# Refining a minibinder against a phage head-tail joining protein

The target is a phage head-tail joining protein from Eubacteriales, or possibly one domain of it, with this sequence: MRKMNQRIIISKYIGEVQNDNGFDEPTWDDEYYSCWSAFKQVSGKEFISAKANNSENIVTFTVRYCNKTKVLLEVGETKKYKVIYKNNDYDILFCSDYNNLHQWIDIKAEVKV

The starting design is a minibinder of 86 residues: NRQIRIVRRLLRILYDRGQRLIEQRRQERRQRRRQQGQPPNPNQPDPDDPNTPPGPEDDEPDEETEQIERIQAILRRLLRRLQAQQ

Predicted starting complex, target first:
């Protein structure tokens, strides 16, 4: 197992508010959950999601399975969350329960430009 | 844009401080174990070793870490606003 020494924030979508220009802008709860993770750069050949447009920038965050993180595995809920790592936003592509053991969750993510 | 550079620098400083606090906590735990005379167990990982997965209780931030993360959240919101003005 890679070192779990990287602090991340799992941020939850709250809703939209109108910005100063009159357009709707998403708001995020950056205090939803903060945890330790293992970080890994993922090669594009190992990534099977059809939504990945730039495989060189895909990363994996491995976090502990718990009440706050298991929601990432629910259909339709994953897109309501993002990862903040080193103060950069990462879009979550998909999440999986490692070997279905309810111990570790692998979060496949891509840095948001 | 000078304001964006300043905010990014502050975010980096706060991130680095959080990482230093984490290392200090690990060193303090190691020092307490040595003072108590507990020998390392060669058959089990050292819980303060960065290669050892933290336990569930380690995921909760302490108060100082929570404050550092809260300030970073405020600065990230400011940064997003400044970038939208470009």
């Amino acid at each position: 197992m890679r070192k779990m020494n990287q602090r991340i924030i799992i941020s939850k979508y709250i809703g939209e508010v109108q910005n100063d220009n009159g357009f709707d802008e998403p708001t995020w709860d950056d205090e939803y959950y903060s945890c330790w993770s293992a970080f890994k750069q993922v090669s594009g050949k190992e990534f099977i999601s059809a939504k990945a447009n730039n495989s060189e920038n895909i990363v994996t965050f491995t976090v502990r399975y718990c009440n706050k993180t298991k929601v990432l595995l629910e259909v339709g809920e994953t897109k309501k969350y993002k990862v903040i790592y080193k103060n950069n936003d990462y879009d979550i592509l998909f999440c999986s329960d490692y070997n279905n053991l309810h111990q570790w969750i692998d979060i496949k993510a891509e840095v948001k430009v | 844009n000078r304001q964006i550079r300043i905010v990014r620098r502050l975010l980096r400083i706060l991130y680095d401080r959080g990482q230093r606090l984490i290392e200090q906590r690990r060193q303090e735990r190691r020092q307490r174990r040595r003072q108590q005379g507990q020998p390392p167990n060669p058959n089990q990982p050292d819980p303060d070793d960065p290669n050892t997965p933290p336990g569930p209780e380690d995921d909760e931030p302490d108060e100082e870490t929570e404050q550092i993360e809260r300030i970073q959240a405020i600065l990230r919101r400011l940064l997003r606003r400044l970038q939208a003005q470009q």

The site consists mostly of β-strands and their adjoining loops, and the binder meets it with two helices and the long loop between them. The binder's first helix rests against target W36, K86 and N87. Its loop runs past target M4, W36 and R64, with binder D59 forming a salt bridge to that arginine. Its second helix faces a polar patch that includes target R7, D30, S34 and N87.

All structures and binding effects described here are computed, and none has been checked by experiment. Each candidate is built on the incumbent, the best design up to that point.

## L11->F

What happens when a leucine in the first helix becomes phenylalanine? The candidate is predicted to bind more weakly, so L11 stays. In the incumbent, this leucine lies against target N87 and hydrogen-bonds to it through the backbone. Phenylalanine offers the same backbone, which suggests that the trouble is its larger, rigid ring. The model cannot place the candidate reliably, however, so its new contacts are unknown.

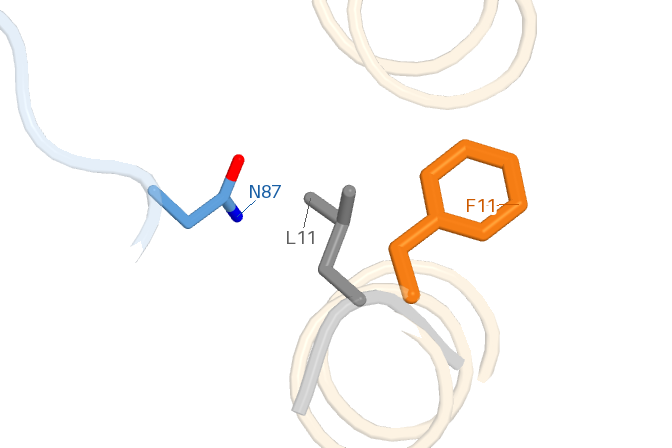
Binder L11->F is shown beside target N87, with the old side chain in gray, the new one in orange and the target residue in blue. In every panel, a dashed line is a polar contact in that particular model; some don't hold up in repeat predictions, and the text doesn't count them.

## P54->I and R76->M

How does the binder fare with isoleucine in the loop and methionine in the second helix? Computed binding drops sharply, and both substitutions are discarded. Binder P54 nestles against target M4 and W36 while its backbone hydrogen-bonds to R64. Binder R76 pairs with target D30, leans on I84 and hydrogen-bonds to N87.

The candidate has no dependable bound structure. Losing proline's ring may loosen the loop, and methionine cannot supply arginine's charge, but either substitution or both could be responsible.

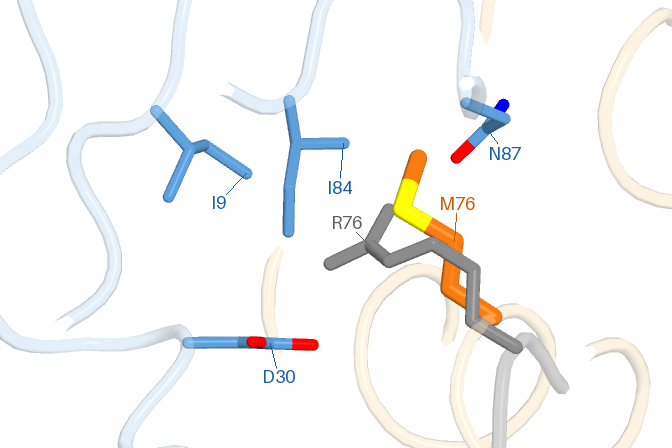
Binder R76->M is laid onto the earlier design's pose, near target I9, D30, I84 and N87.

## E69->Q and A73->V

What comes of changing neighboring turns of the second helix? The modelled interaction gets weaker, and the starting design remains the incumbent. Binder E69 makes a salt bridge with target R7 and a hydrogen bond with S34, while binder A73 only grazes target D30. Glutamine gives up the charge, and branched valine generally suits a helix less well than alanine. Both are plausible costs, though the candidate's placement is too uncertain to confirm either.

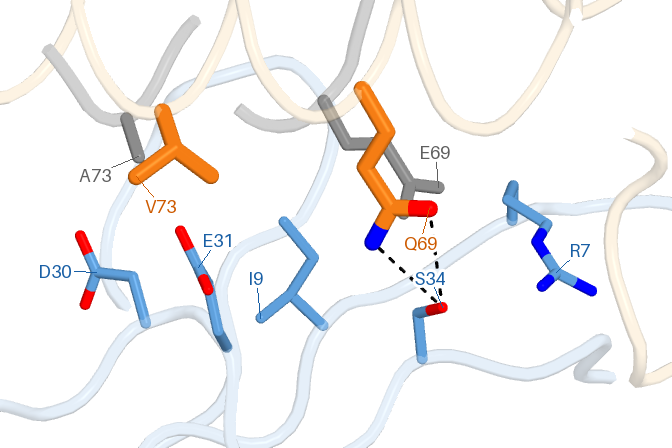
Binder E69->Q and A73->V appear with target R7, I9, D30, E31 and S34.

## E60->L

Does it matter if a loop glutamate turns into leucine? The substitution is predicted to be neutral and is not kept. Either side chain merely brushes target R7, so the charge here probably contributes little. Elsewhere, binder R80 loses its salt bridge to target D30 without an evident penalty.

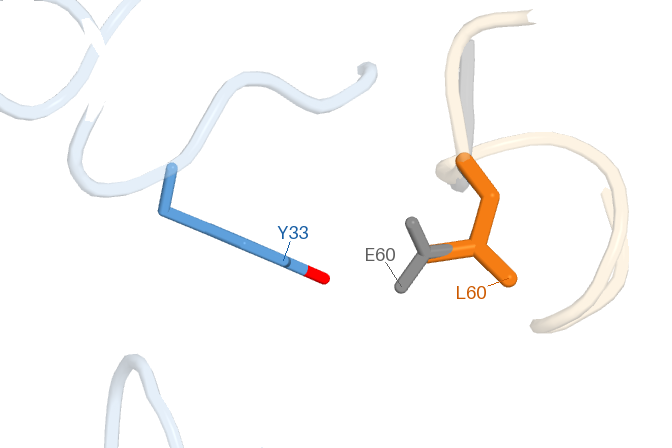
Binder E60->L is drawn with target Y33.

## P56->W and P61->W

What if two loop prolines become tryptophans? Computed binding goes down, and the prolines stay. Binder P56 rests on target R64, whereas binder P61 has only a glancing contact with target R7. Tryptophan offers far more surface, but it needs room and does not restrain the backbone as proline does. With no trustworthy model of this complex, bulk and flexibility remain possible explanations at either position.

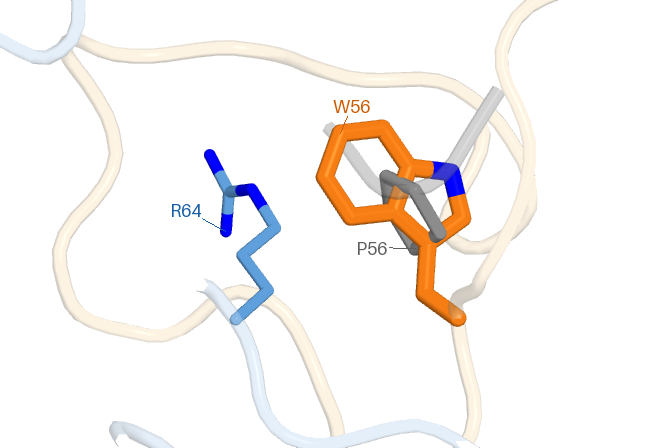
Binder P56->W is shown next to target R64.

## Q36->N and P61->G

What is the effect of a shorter amide in the first helix together with a glycine in the loop? Predicted binding is about the same, and neither substitution carries forward. Binder position 36 has no lasting contact with the target in either form, and position 61 still just skims target R7.

The second helix trades some contacts. Binder R70 and A73 settle against target E31 and D30, respectively, while the salt bridges from binder E69 to target R7 and from binder R80 to target D30 disappear. These gains and losses may offset each other.

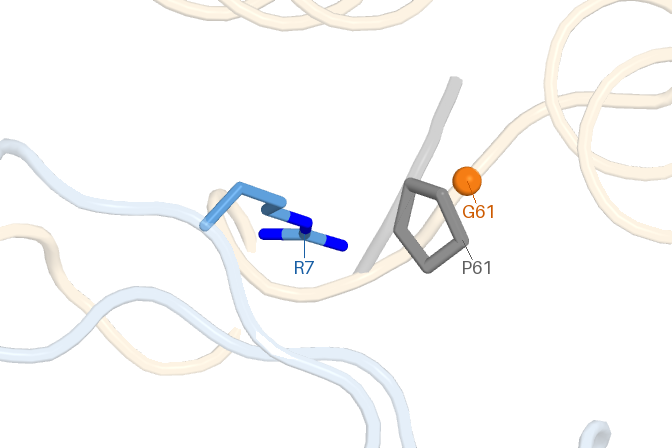
Binder P61->G appears alongside target R7.

## G55->L

How does the loop respond when its glycine becomes leucine? This candidate is predicted to bind more tightly and becomes the incumbent. The contacts do not explain why. Like the glycine, L55 hardly reaches target R64, and the salt bridges from binder E69 to target R7 and from binder R80 to target D30 are lost. One possibility is that replacing a flexible glycine between binder P54 and P56 helps hold the loop in its bound shape.

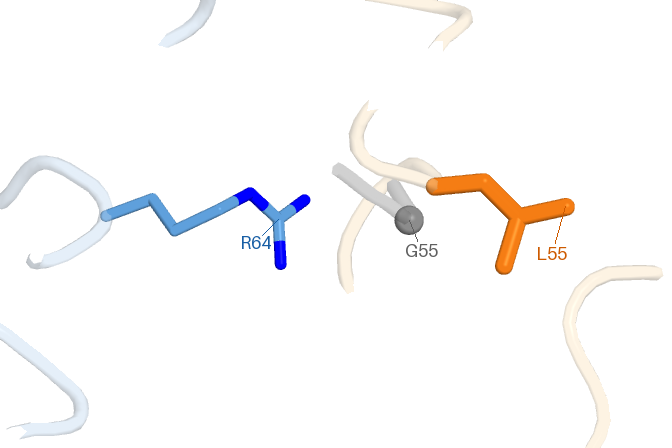
Binder G55->L is pictured with target R64.

## Y15->E

What does glutamate do in place of a tyrosine in the first helix? It is predicted to be harmful, so Y15 is retained. Both side chains lie against target K86, but glutamate forms no salt bridge with it despite their opposite charges. Binder L11 and R76 also stop packing against target N87, although binder R80 regains its bridge to target D30. The looser fit around N87 may account for the decline.

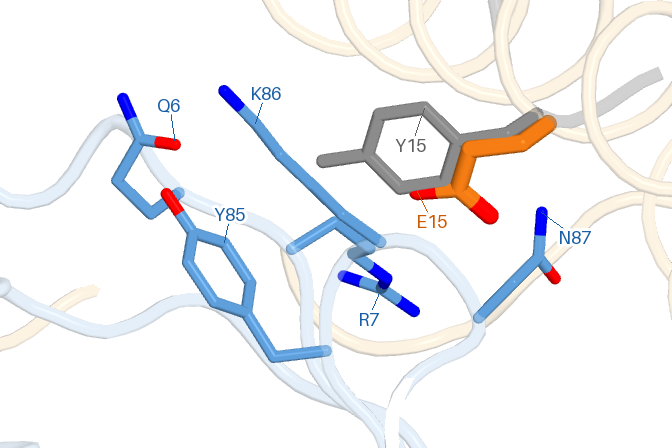
Binder Y15->E is shown among target Q6, R7, Y85, K86 and N87.

## Y15->L and E23->D

And if that tyrosine becomes leucine while a glutamate farther along the helix shortens to aspartate? The modelled interaction gets much weaker, and the pair is dropped. In the incumbent, binder Y15 leans on target K86 and binder E23 scarcely meets target W36. The candidate finds no convincing position on the target. Loss of the aromatic ring could matter, as could aspartate's poor tendency to form helices, and this pairing cannot separate them.

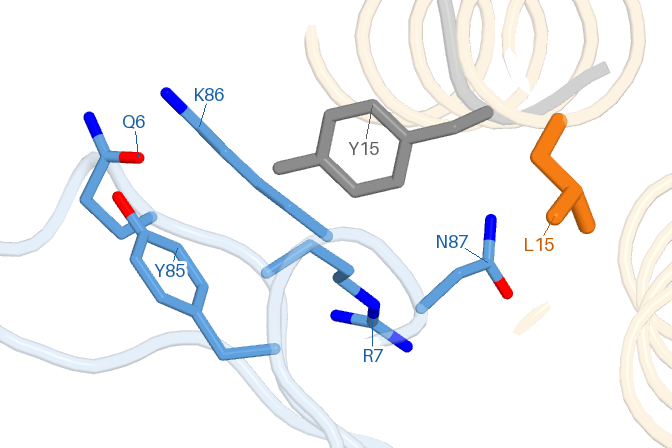
Binder Y15->L is superimposed on the earlier design's pose, with target Q6, R7, Y85, K86 and N87.

## I22->A

What follows from trimming an isoleucine in the first helix to alanine? Computed binding goes up substantially, and A22 joins L55 in the incumbent. Alanine still sits against target R7 and W36, as isoleucine does before the change. In addition, binder Q19 gains a hydrogen bond to the backbone of target R7, and binder P61 comes to rest on target S34.

A reasonable inference is that the smaller, helix-friendly side chain lets the surrounding binder seat more closely. A residue can be in contact with the target and still be larger than the spot calls for.

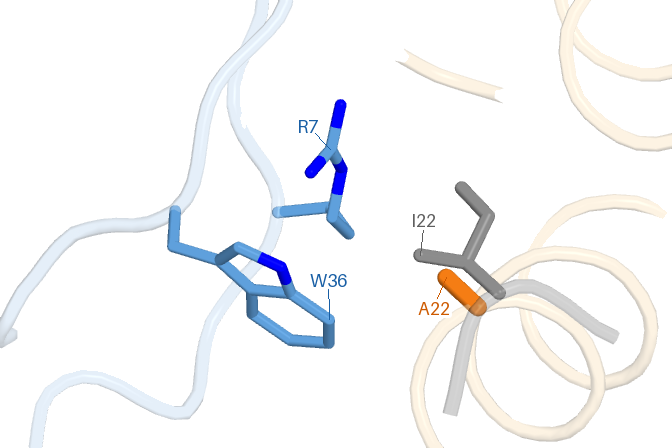
Binder I22->A is drawn beside target R7 and W36.

## Q3->L and G18->T

How do a leucine and a threonine elsewhere in the first helix affect things? Together they are predicted to be deleterious, and the incumbent stands. Neither position consistently touches the target before or after, so the effect is presumably indirect.

Binder Y15 gains a hydrogen bond to the backbone of target R7, and binder A73 and R76 pick up packing against target E31 and D30. Meanwhile, binder P61 leaves target S34, and binder Q72 loses its hydrogen bond to target N87. This mixed picture gives no clear cause.

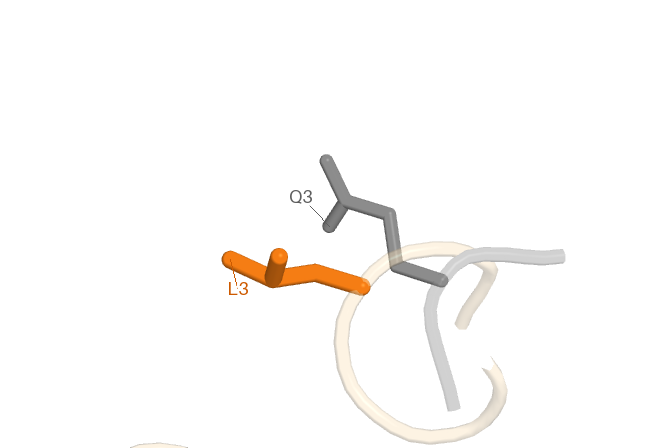
Binder Q3->L is shown with no target residue near enough to be drawn.

## R76->N

What happens when this second-helix arginine alone is replaced, by asparagine? The candidate is predicted to bind far more weakly, and R76 stays. Arginine reaches target D30 for a salt bridge, lies along I84 and N87, and hydrogen-bonds to N87. Short, uncharged asparagine makes only faint contact with any of them.

Binder P61 also slips off target S34, and restored salt bridges from binder E69 and R80 to target R7 and D30 do not compensate. The position seems to need both length and positive charge, which also fits the earlier candidate containing methionine.

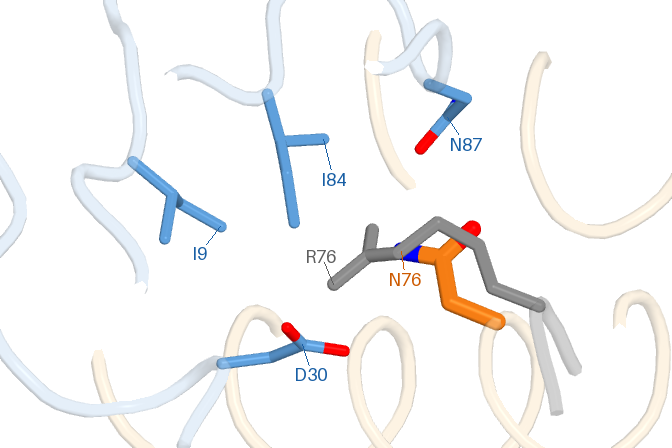
Binder R76->N appears with target I9, D30, I84 and N87.

## E69->W

How does tryptophan compare with glutamate at this point on the second helix? Computed binding falls steeply, so E69 is kept. In the incumbent, the glutamate hydrogen-bonds to target S34. Tryptophan instead spreads over target I9 and the stretch from E31 to S34, and hydrogen-bonds to the backbone of D30.

Some packing is gained elsewhere too, but binder D59 and Q72 lose hydrogen bonds to target R7 and N87, respectively. Binder P61 parts from target S34, and binder R76 ends up near the similarly charged target K82. The large ring appears to win its contacts by disturbing the rest of the interface.

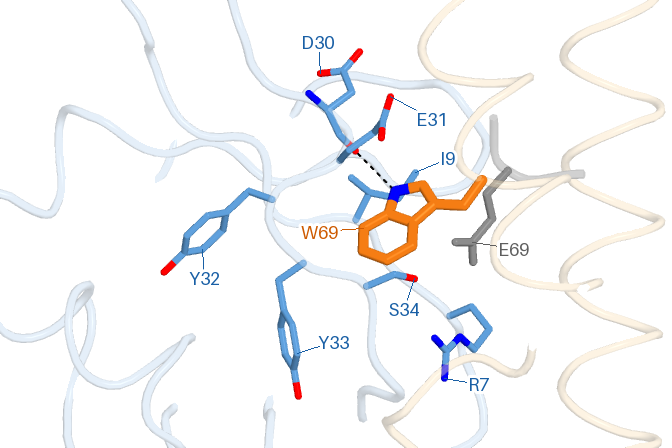
Binder E69->W is shown with target R7, I9 and D30 through S34.

## R70->K

Does exchanging arginine for lysine in the second helix make a difference? The swap is predicted to be harmless, but it brings no clear gain and is not adopted. Binder R70 forms a salt bridge with target E31, whereas lysine simply rests against that residue. This particular bridge therefore looks dispensable, at least while the positive charge remains.

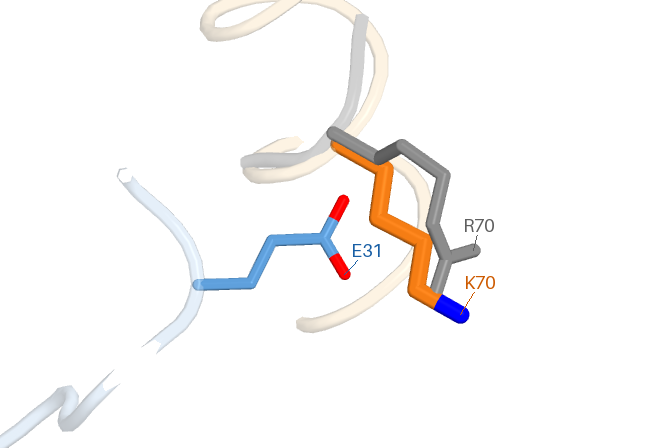
Binder R70->K is pictured next to target E31.

## Q19->H and E23->M

What do histidine and methionine bring to adjacent turns of the first helix? The modelled interaction gets stronger, and both enter the incumbent. Binder Q19 hydrogen-bonds to the backbone of target N5 and R7. Histidine keeps the bond to N5, gives up the one to R7 and adds packing against target W36. At binder position 23, a glutamate that hardly reaches W36 gives way to a methionine lying against both N5 and W36.

Elsewhere, binder E69 recovers its salt bridge with target R7, while binder E66 approaches the like charge of target E31. Better coverage of the tryptophan's broad ring is a plausible source of the gain, though neither substitution can be credited alone.

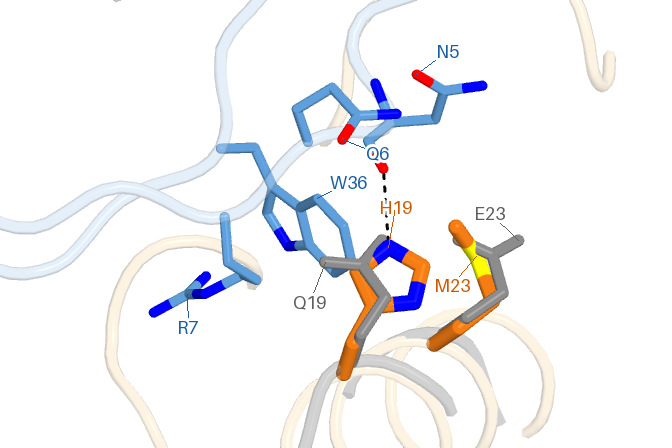
Binder Q19->H and E23->M are drawn with target N5, Q6, R7 and W36.

## Y15->D

What does aspartate do at the first helix's tyrosine position? Computed binding is essentially unchanged, and the incumbent keeps Y15. Tyrosine's packing against target K86 is reduced to light contact with K86 and N87, so the ring is apparently not essential here. The contacts leave it unclear why aspartate is tolerated when glutamate is predicted to be harmful. The acids differ in length, but they also enter different incumbents, and this one's first helix may be better supported around target W36.

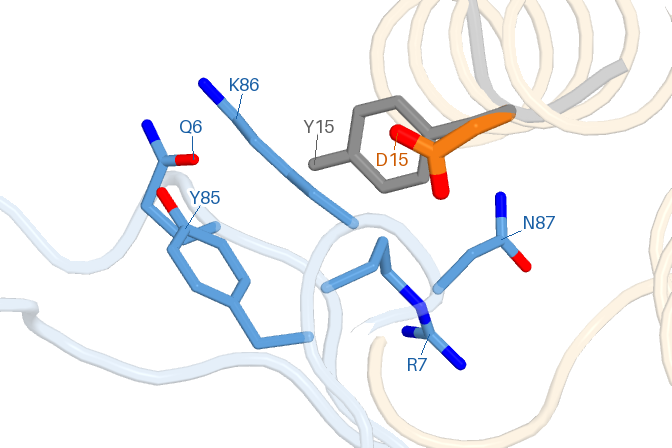
Binder Y15->D appears among target Q6, R7, Y85, K86 and N87.

## The resulting design

The best design overall carries Q19->H, I22->A, E23->M and G55->L. It is predicted to bind much more tightly than the starting design, and its interface is modelled with confidence.

Its sequence is: NRQIRIVRRLLRILYDRGHRLAMQRRQERRQRRRQQGQPPNPNQPDPDDPNTPPLPEDDEPDEETEQIERIQAILRRLLRRLQAQQ

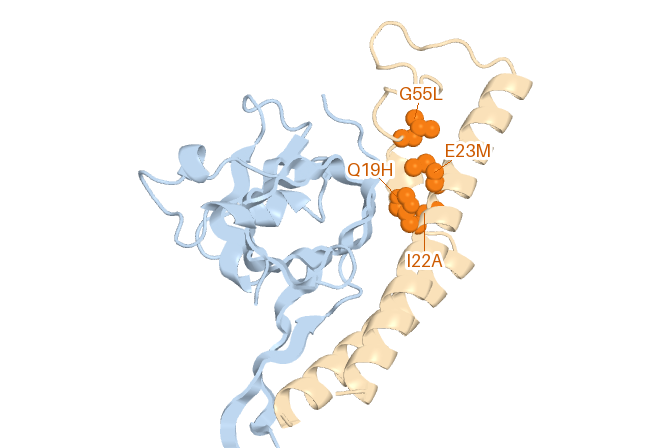
The whole final complex is shown with the target in pale blue, the binder in pale orange and the side chains that differ from the start as orange spheres.

## What this target wants from a binder

On the first helix, the predictions favor a close fit around target W36: a small alanine at binder position 22, flanked by histidine at 19 and methionine at 23. Beside target N87, they prefer leucine to phenylalanine at binder position 11. Tyrosine is a sound choice at 15, although aspartate is tolerated in the final design.

In the loop, they favor leucine over glycine at 55. Binder P54, P56 and D59 maintain the contacts around target M4, W36 and R64, though none is changed on its own to show its individual worth.

On the second helix, they favor a long, positive arginine at 76, spanning target D30, I84 and N87, and a glutamate at 69 facing target S34 and R7. Binder position 70 is more forgiving, as is 60 in the loop.

The clearest things to avoid, by these predictions, are a short neutral residue at 76, a bulky aromatic at 69 and a return to isoleucine at 22. Extra contact with this target seems to help only when the surrounding polar interactions largely survive.